Nanobody design against the Alphaproteobacteria host attachment protein

The target is the host attachment protein from Alphaproteobacteria, or possibly one domain of it: MLRDFADRITWVAVADGEKALILKNEDTDARPALRVLSATEIDNPPARAQGTSRPGRMNDGRAGGARKSSFDETDFHRLAETQFARELSARLNRAALCDAFDRLIIIAPPATLGELRLHYHTELKSRLTAEIDKDLTGSPVEDIERHVASALAAAG

The starting nanobody, numbered sequentially along its chain, is: QVQLVESGGGLVQAGGSLRLSCAASGFTVSSSSMHWYRQAPGKEREWVAAITSNGGSTHYADSVKGRFTISRDNAKNTVYLQMNSLKPEDTAVYYCNVLSLDGGPGLTDYWGQGTQVTVSS

This is the structural model for those sequences.
Amino acid sequence: MLRDFADRITWVAVADGEKALILKNEDTDARPALRVLSATEIDNPPARAQGTSRPGRMNDGRAGGARKSSFDETDFHRLAETQFARELSARLNRAALCDAFDRLIIIAPPATLGELRLHYHTELKSRLTAEIDKDLTGSPVEDIERHVASALAAAG
Amino acid sequence: QVQLVESGGGLVQAGGSLRLSCAASGFTVSSSSMHWYRQAPGKEREWVAAITSNGGSTHYADSVKGRFTISRDNAKNTVYLQMNSLKPEDTAVYYCNVLSLDGGPGLTDYWGQGTQVTVSS
């Protein structure tokens, strides 16, 4: 550790497939006070809103035009979410390599956590204190602080 | 305003060497961690190397360990990437990046415009 235990820096990343907050704890583990360092969001409208007049379908032979447009629209939307998670992991990796934090807590739903994990650098992994399987991107900061306090207490 | 300007790219034969430079303005390179990334045509941008602000520790992607060296010249406010034993797969646009913690509303990424490196077989 480059800092003694009294000066340990804790970051919290709260994300889903479209939004991410990166926060820094400015108080104790037991009473966290989180300050937003970064807020990012992507514009990922439904594929229908993205303007194909003929959604991609795998079965064009059905009478009445029944198509698998929902598969194609879901594929594009999920690709954008996958790219967002990959970029978030890259940013957190860079921060870990910069010694910007000593401990990291990630709060995200399962699909987002799964994608983030594919890209963790070893320096990020070594600082990963907890992963919380929830979407708290729309939650008041006080709710996020309660989850963080619980996670830090459990880690010891 | 933070600016990063890469230079030193070019055409080189396999086995050759190049030194890339990243000149920084609007912040001090010694107070920030600096990174090199690269992007080959049709591929995603990949991380290459980092030099940390504290003590100048260096980190490298496995694909370049032992061949590339990142360094810093604080007097010139410049970061370098010495690339030796170059291979055709090193062909890419190389980007300098800084992740700033001190320059305003928290965490901010800044990128340069990139410099082309082409390694011929």

All structures and binding changes here come from a computational model's assessment of predicted interfaces, and none is measured.

The first variant makes Leu107→Phe in the binder's CDR3. The starting design, which is the initial reference, has no reliable pose, so Leu107 has no known partners. Predicted affinity decreases. The larger aromatic side chain leaves the placement just as uncertain.

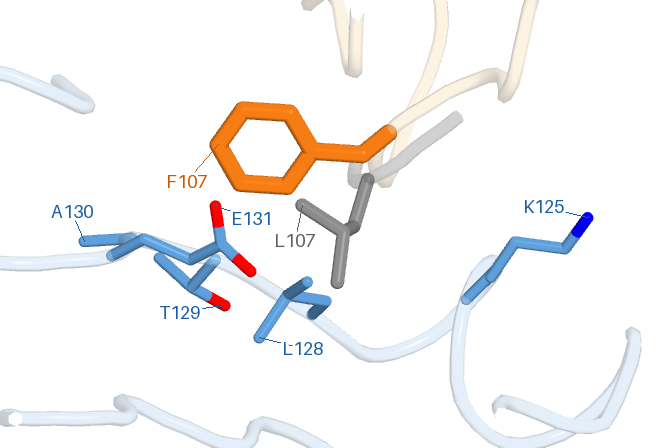
Leu107→Phe near target Lys125, Leu128 and Glu131, with the old binder overlaid on the new pose (old side chain gray, new one orange, target residues blue). Throughout, dashed lines are the polar contacts of just the one model drawn; the description keeps to bonds found in a majority of the models.

Leu107→Val and Thr108→Ser shrink two neighboring CDR3 side chains, neither with established contacts. The pair is expected to hurt binding. No dependable pose emerges to show why.

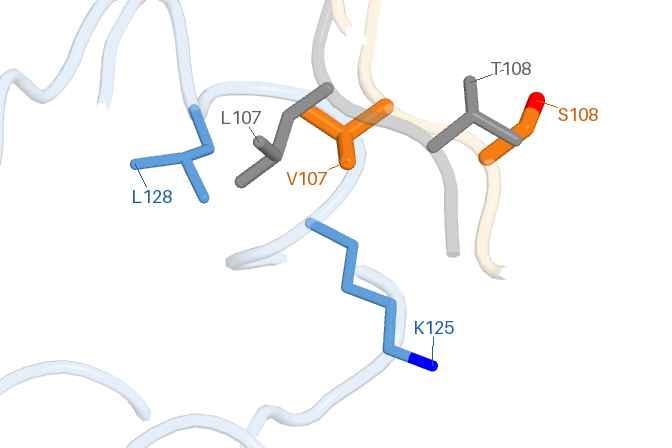
Leu107→Val and Thr108→Ser near target Lys125 and Leu128, with the old binder overlaid on the new pose.

Asp109→Glu lengthens an acidic CDR3 side chain that likewise has no assigned partner. Predicted affinity falls, and the model still cannot place the binder with confidence.

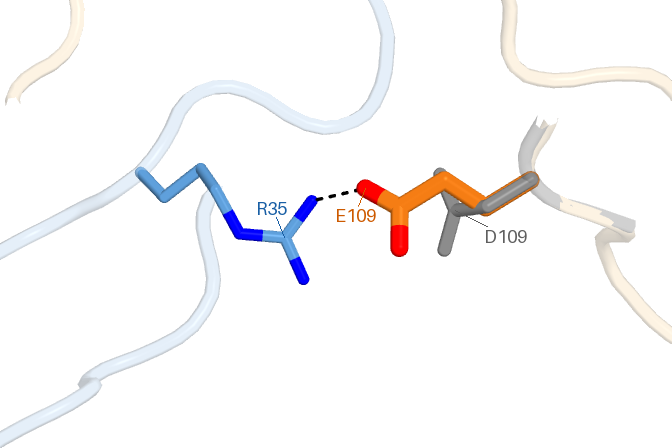
Asp109→Glu near target Arg35, with the old binder overlaid on the new pose.

In CDR2, Asn54→Ile and His59→Phe replace two polar residues whose contacts are also unknown. Together they lower predicted affinity. The added hydrophobic surface does not settle the binder on any site.

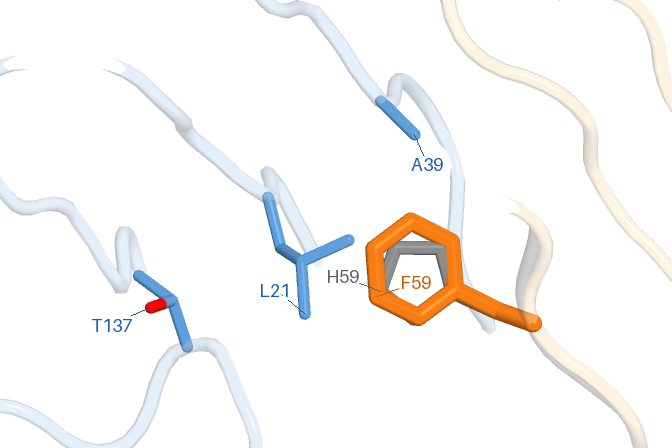
His59→Phe near target Leu21, Ala39 and Thr137, with the old binder overlaid on the new pose.

Thr52→Asn puts an amide at another CDR2 position with no defined contacts. Predicted affinity increases, and this variant becomes the reference. The binder now has a credible pose, in which Asn52 hydrogen-bonds to Asp99 in a target loop. Asparagine's hydrogen-bond donor reaches farther than threonine's, which may let it meet the aspartate and fix the binder's orientation.

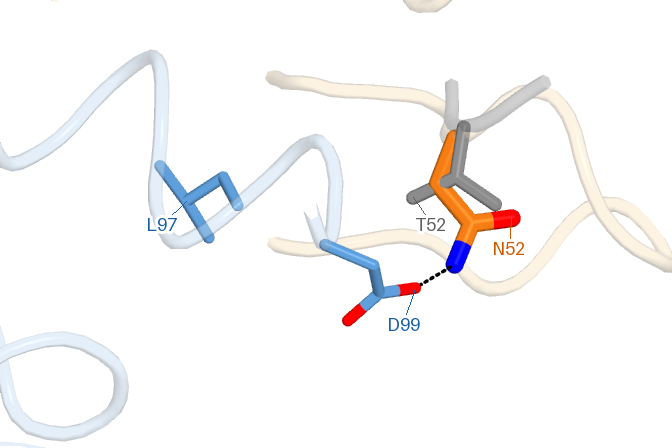
Thr52→Asn with target Leu97 and Asp99.

The next variant combines Leu107→Gly and Asp109→Gly. In the new reference, Leu107 packs against target Trp11 and Arg91, and backbone hydrogen bonds link it to target Leu37 and Arg91. Asp109 forms salt bridges with target Arg91 and Arg94. Predicted affinity drops sharply, and the pose becomes unreliable. The glycines remove both a hydrophobic contact and a charge, and probably loosen the loop as well.

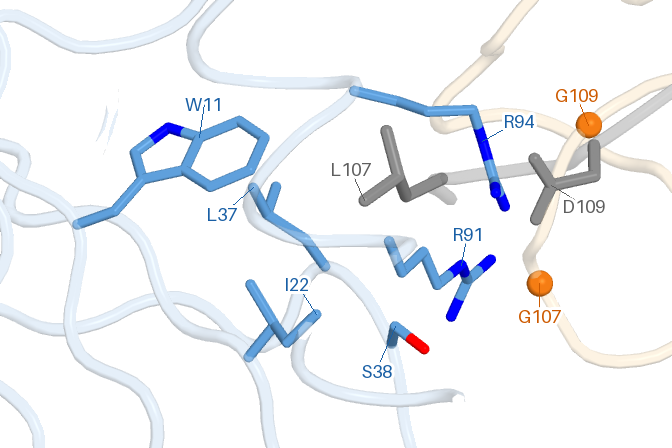
Leu107→Gly and Asp109→Gly overlaid on the reference pose, with target Trp11, Leu37, Arg91 and Arg94.

Leu99→Arg and Thr108→Ile both fall in CDR3. Binder Leu99 rests on Arg94 and Ala95 of a target helix, while Thr108 only grazes target Arg91. This combination is expected to hurt a great deal. No trustworthy pose remains, plausibly because Arg99 brings positive charge to an arginine-rich surface, though Ile108 may contribute.

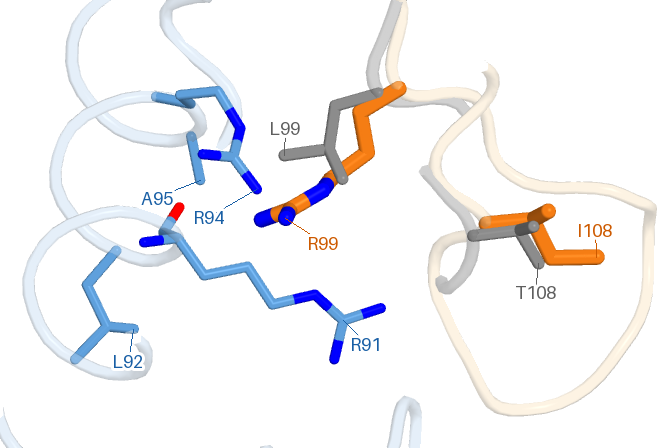
Leu99→Arg and Thr108→Ile overlaid on the reference pose, with target Arg91, Arg94 and Ala95.

Pro105→Tyr is paired with Leu107→Phe. Pro105 lightly touches target Leu37, and Leu107 lies against target Trp11 and Arg91. The result is a large decrease in predicted affinity, with no clear placement. Losing proline's backbone constraint while adding two aromatic rings may reshape CDR3, but the mutations cannot be judged separately.

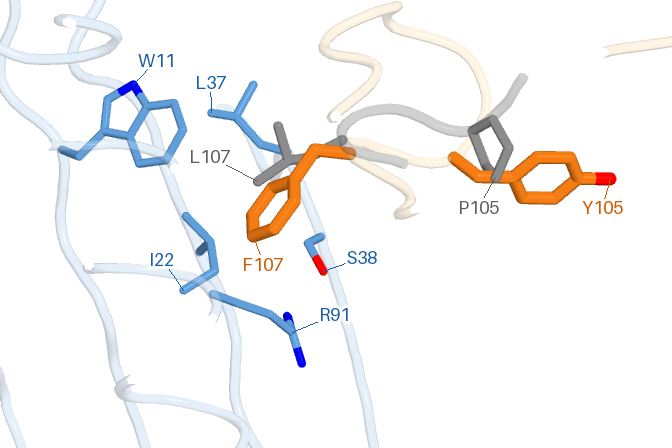
Pro105→Tyr and Leu107→Phe with target Trp11, Ile22, Leu37 and Arg91.

Leu99→Ala and Asp109→Trp alter the binder's packing on target Arg94 and Ala95 and its salt bridges to Arg91 and Arg94. Predicted affinity decreases steeply, and the model loses confidence in the pose. Alanine is probably too short to cover the helix, and tryptophan offers the arginines bulk in place of an opposite charge.

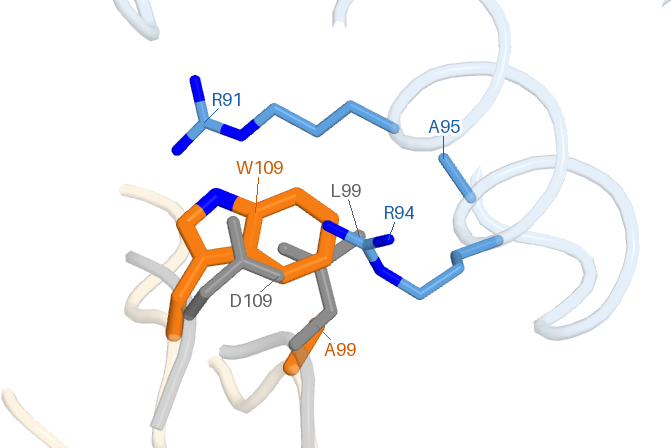
Leu99→Ala and Asp109→Trp overlaid on the reference pose, with target Arg91, Arg94 and Ala95.

Leu99→Gln and Asp109→Glu change the same two helix contacts while keeping roughly the same sizes and the negative charge. Predicted binding is again much weaker, without a dependable pose. Retaining an acid is not enough in this pair, perhaps because polar glutamine is a poor substitute for leucine against target Ala95.

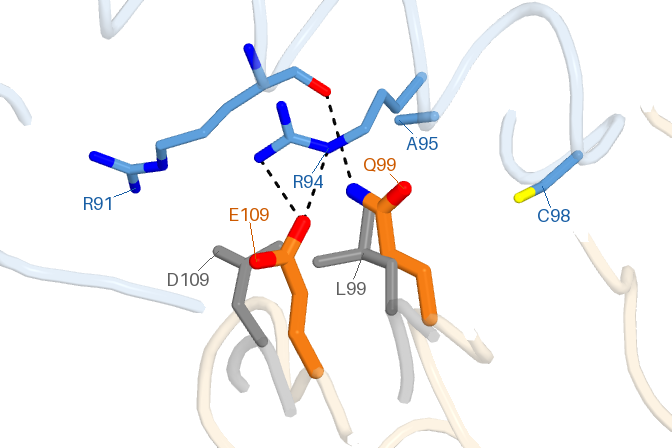
Leu99→Gln and Asp109→Glu with target Arg91, Arg94, Ala95 and Cys98.

Gly106→Ala comes with Leu107→Phe. Gly106 just brushes target Leu37, and Leu107 has its packing on target Trp11 and Arg91 and its backbone hydrogen bonds. The pair is expected to help, and both mutations enter the reference. Ala106 now packs against target Leu37. Phe107 gives up the backbone bonds but keeps the packing and extends it to target Ile22, Ser38 and Leu92, and binder His35 gains a hydrogen bond to the backbone of target Arg94. The ring seems to fill a largely hydrophobic patch between the target's strands and helix. Since Phe107 also appears in two variants with lower predicted affinity, any benefit probably depends on the pose and the neighboring loop residues.

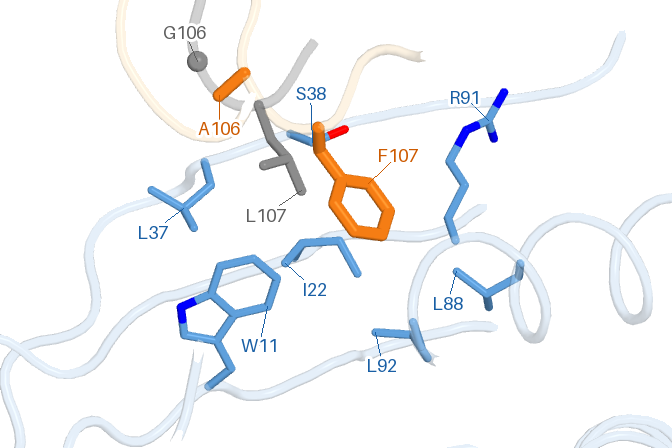
Gly106→Ala and Leu107→Phe with target Trp11, Ile22, Leu37, Arg91 and Leu92.

His35→Asp in CDR1 is combined with Asn52→Tyr in CDR2. Besides its backbone bond, His35 packs on target Arg94, Leu97 and Cys98. Asn52 touches target Cys98 and hydrogen-bonds to target Asp99. Predicted affinity falls a long way, and the pose is no longer credible. Aspartate normally cannot donate a hydrogen bond to a backbone carbonyl, and tyrosine may be too long to reproduce the Asn52 contact.

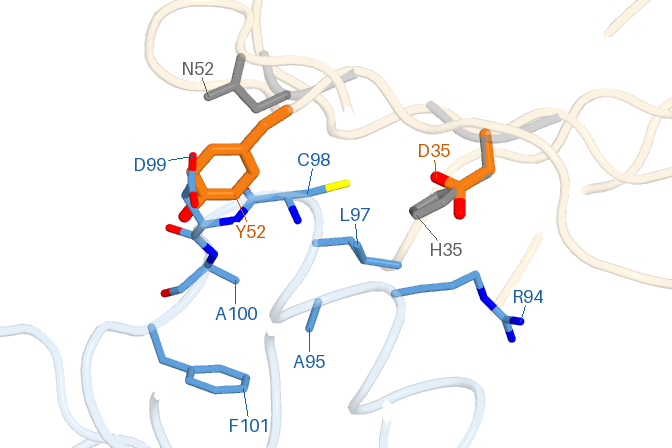
His35→Asp and Asn52→Tyr overlaid on the reference pose, with target Arg94, Leu97, Cys98 and Asp99.

Ser33→Gly removes a CDR1 side chain that packs on target Cys98, and Gly104→Pro changes a CDR3 residue with no consistent target contact. Predicted affinity increases greatly, making this the new reference. The contacts do not explain the gain. Gly33 only skims Cys98, Pro104 has no stable partner, and the binder loses the packing of Leu99 on target Arg94 and of Ala106 on target Leu37. Proline may stiffen CDR3 in a useful shape, or glycine may let the binder sit more comfortably, but neither is tested alone.

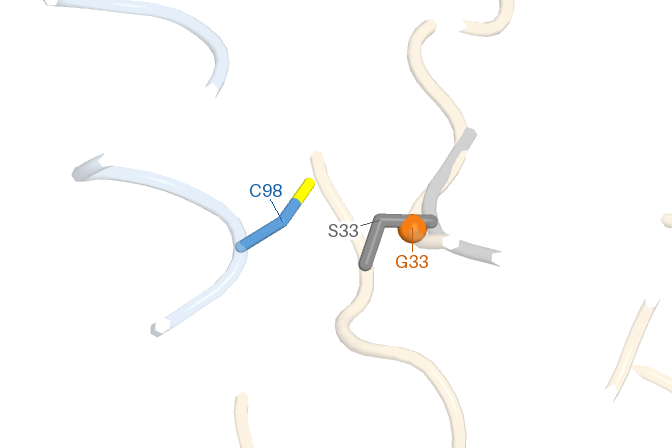
Ser33→Gly with target Cys98.

Leu101→Val and Asp109→Glu follow. Binder Leu101 in CDR3 packs against target Trp11 and Ala100, and Asp109 still pairs with target Arg91 and Arg94. The variant is expected to hurt binding. Val101 keeps Trp11 but no longer reaches Ala100, while Glu109 keeps both salt bridges but comes close to target Glu87. Reduced packing and repulsion between the acids are both plausible costs, which the restored contact of Ala106 with target Leu37 does not offset.

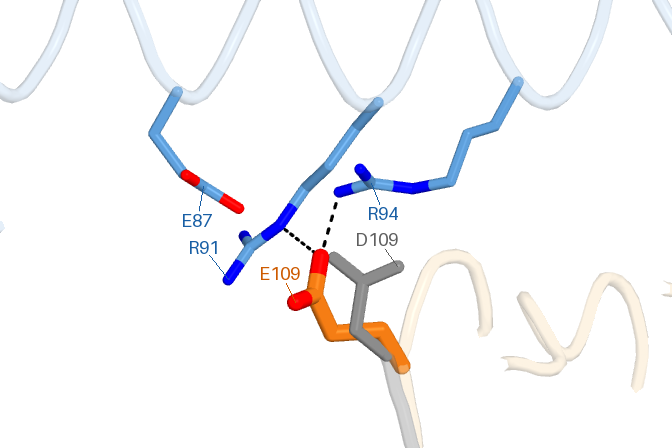
Asp109→Glu with target Glu87, Arg91 and Arg94.

Leu99→Arg and Leu101→Ile replace the leucine now lying on target Arg91 and Ala95 and the one on target Trp11 and Ala100. A large loss of predicted affinity follows, and the placement becomes uncertain. Charge repulsion at binder position 99 is again a likely cause, and isoleucine's branch near the backbone may also fit less well.

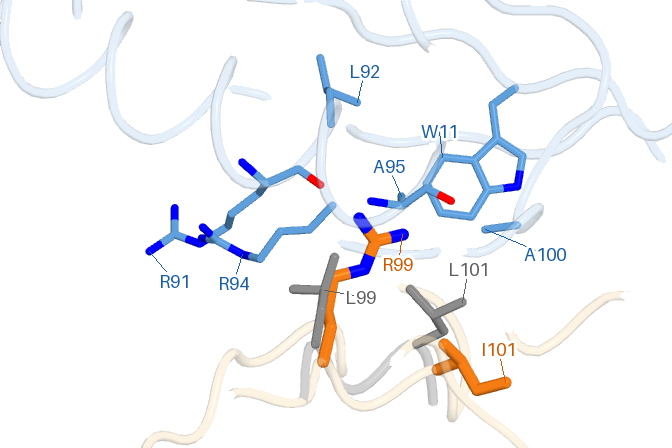
Leu99→Arg and Leu101→Ile overlaid on the reference pose, with target Trp11, Arg91, Ala95 and Ala100.

Gly33→Met and Leu101→Phe enlarge the residue that skims target Cys98 and the one that packs on target Trp11 and Ala100. Predicted affinity decreases markedly. There is no reliable pose to inspect, but crowding at either position could prevent a close fit.

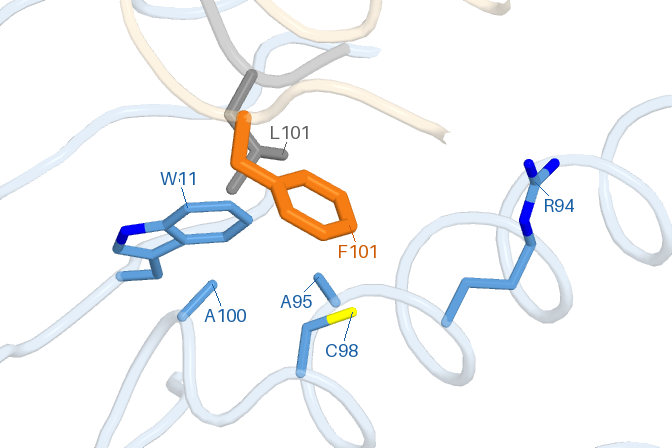
Leu101→Phe with target Trp11, Ala95, Cys98 and Ala100.

His59→Arg and Leu99→Arg add positive charge where binder His59 packs on target Leu97 and Glu123 and binder Leu99 on target Arg91 and Ala95. The pair is expected to hurt badly, and it leaves no convincing pose. Arg59 could in principle pair with Glu123, but any such benefit may be masked by Arg99, which accompanies a large predicted loss every time it appears.

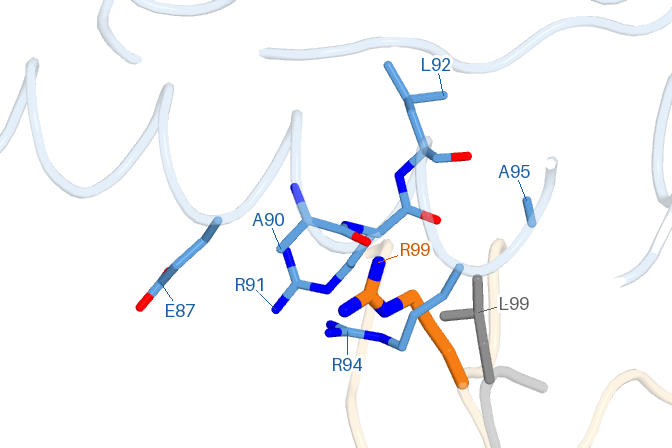
Leu99→Arg overlaid on the reference pose, with target Glu87, Arg91, Arg94 and Ala95.

The best design carries Ser33→Gly, Thr52→Asn, Gly104→Pro, Gly106→Ala and Leu107→Phe. Its modelled interface is confident and its predicted affinity is far above that of the start. Its sequence is: QVQLVESGGGLVQAGGSLRLSCAASGFTVSSSGMHWYRQAPGKEREWVAAINSNGGSTHYADSVKGRFTISRDNAKNTVYLQMNSLKPEDTAVYYCNVLSLDGPPAFTDYWGQGTQVTVSS

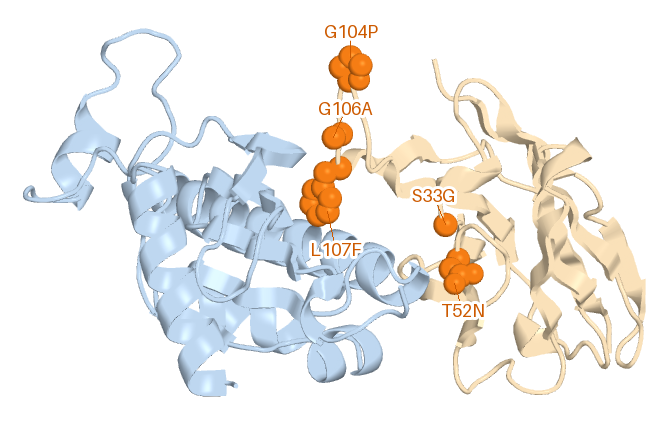
The whole final complex, with the target pale blue, the binder pale orange and side chains that differ from the start as orange spheres.

The predictions favor a binder that covers the target helix from Leu88 to Cys98, along with the adjoining loop and strands. Target Asp99 wants compact hydrogen-bond donors, supplied by binder Asn52 and Ser57, and Asn52 is the only mutation shown to raise predicted affinity on its own. Target Arg91 and Arg94 want a short acid, binder Asp109, with binder His35 and framework Tyr37 adding hydrogen bonds to Arg94. Target Leu97 is covered by the rings of binder His35, Trp47 and His59.

The hydrophobic contacts come largely from CDR3. The predictions favor leucine at binder position 99 against target Arg91 and Ala95, and leucine at 101 to span target Trp11 and Ala100. At 107 they favor phenylalanine, which in the final design meets target Trp11, Ile22, Ser38, Leu88, Arg91 and Leu92, and which is best kept together with Ala106. Gly33 and Pro104 are likewise favored as a pair.

The predictions argue against positive, polar or very small side chains at binder position 99, against removing or lengthening the acid at 109, and against bulky replacements at 33, 52, 101 and 105. Most of these warnings rest on double mutations, so the share due to each position remains uncertain.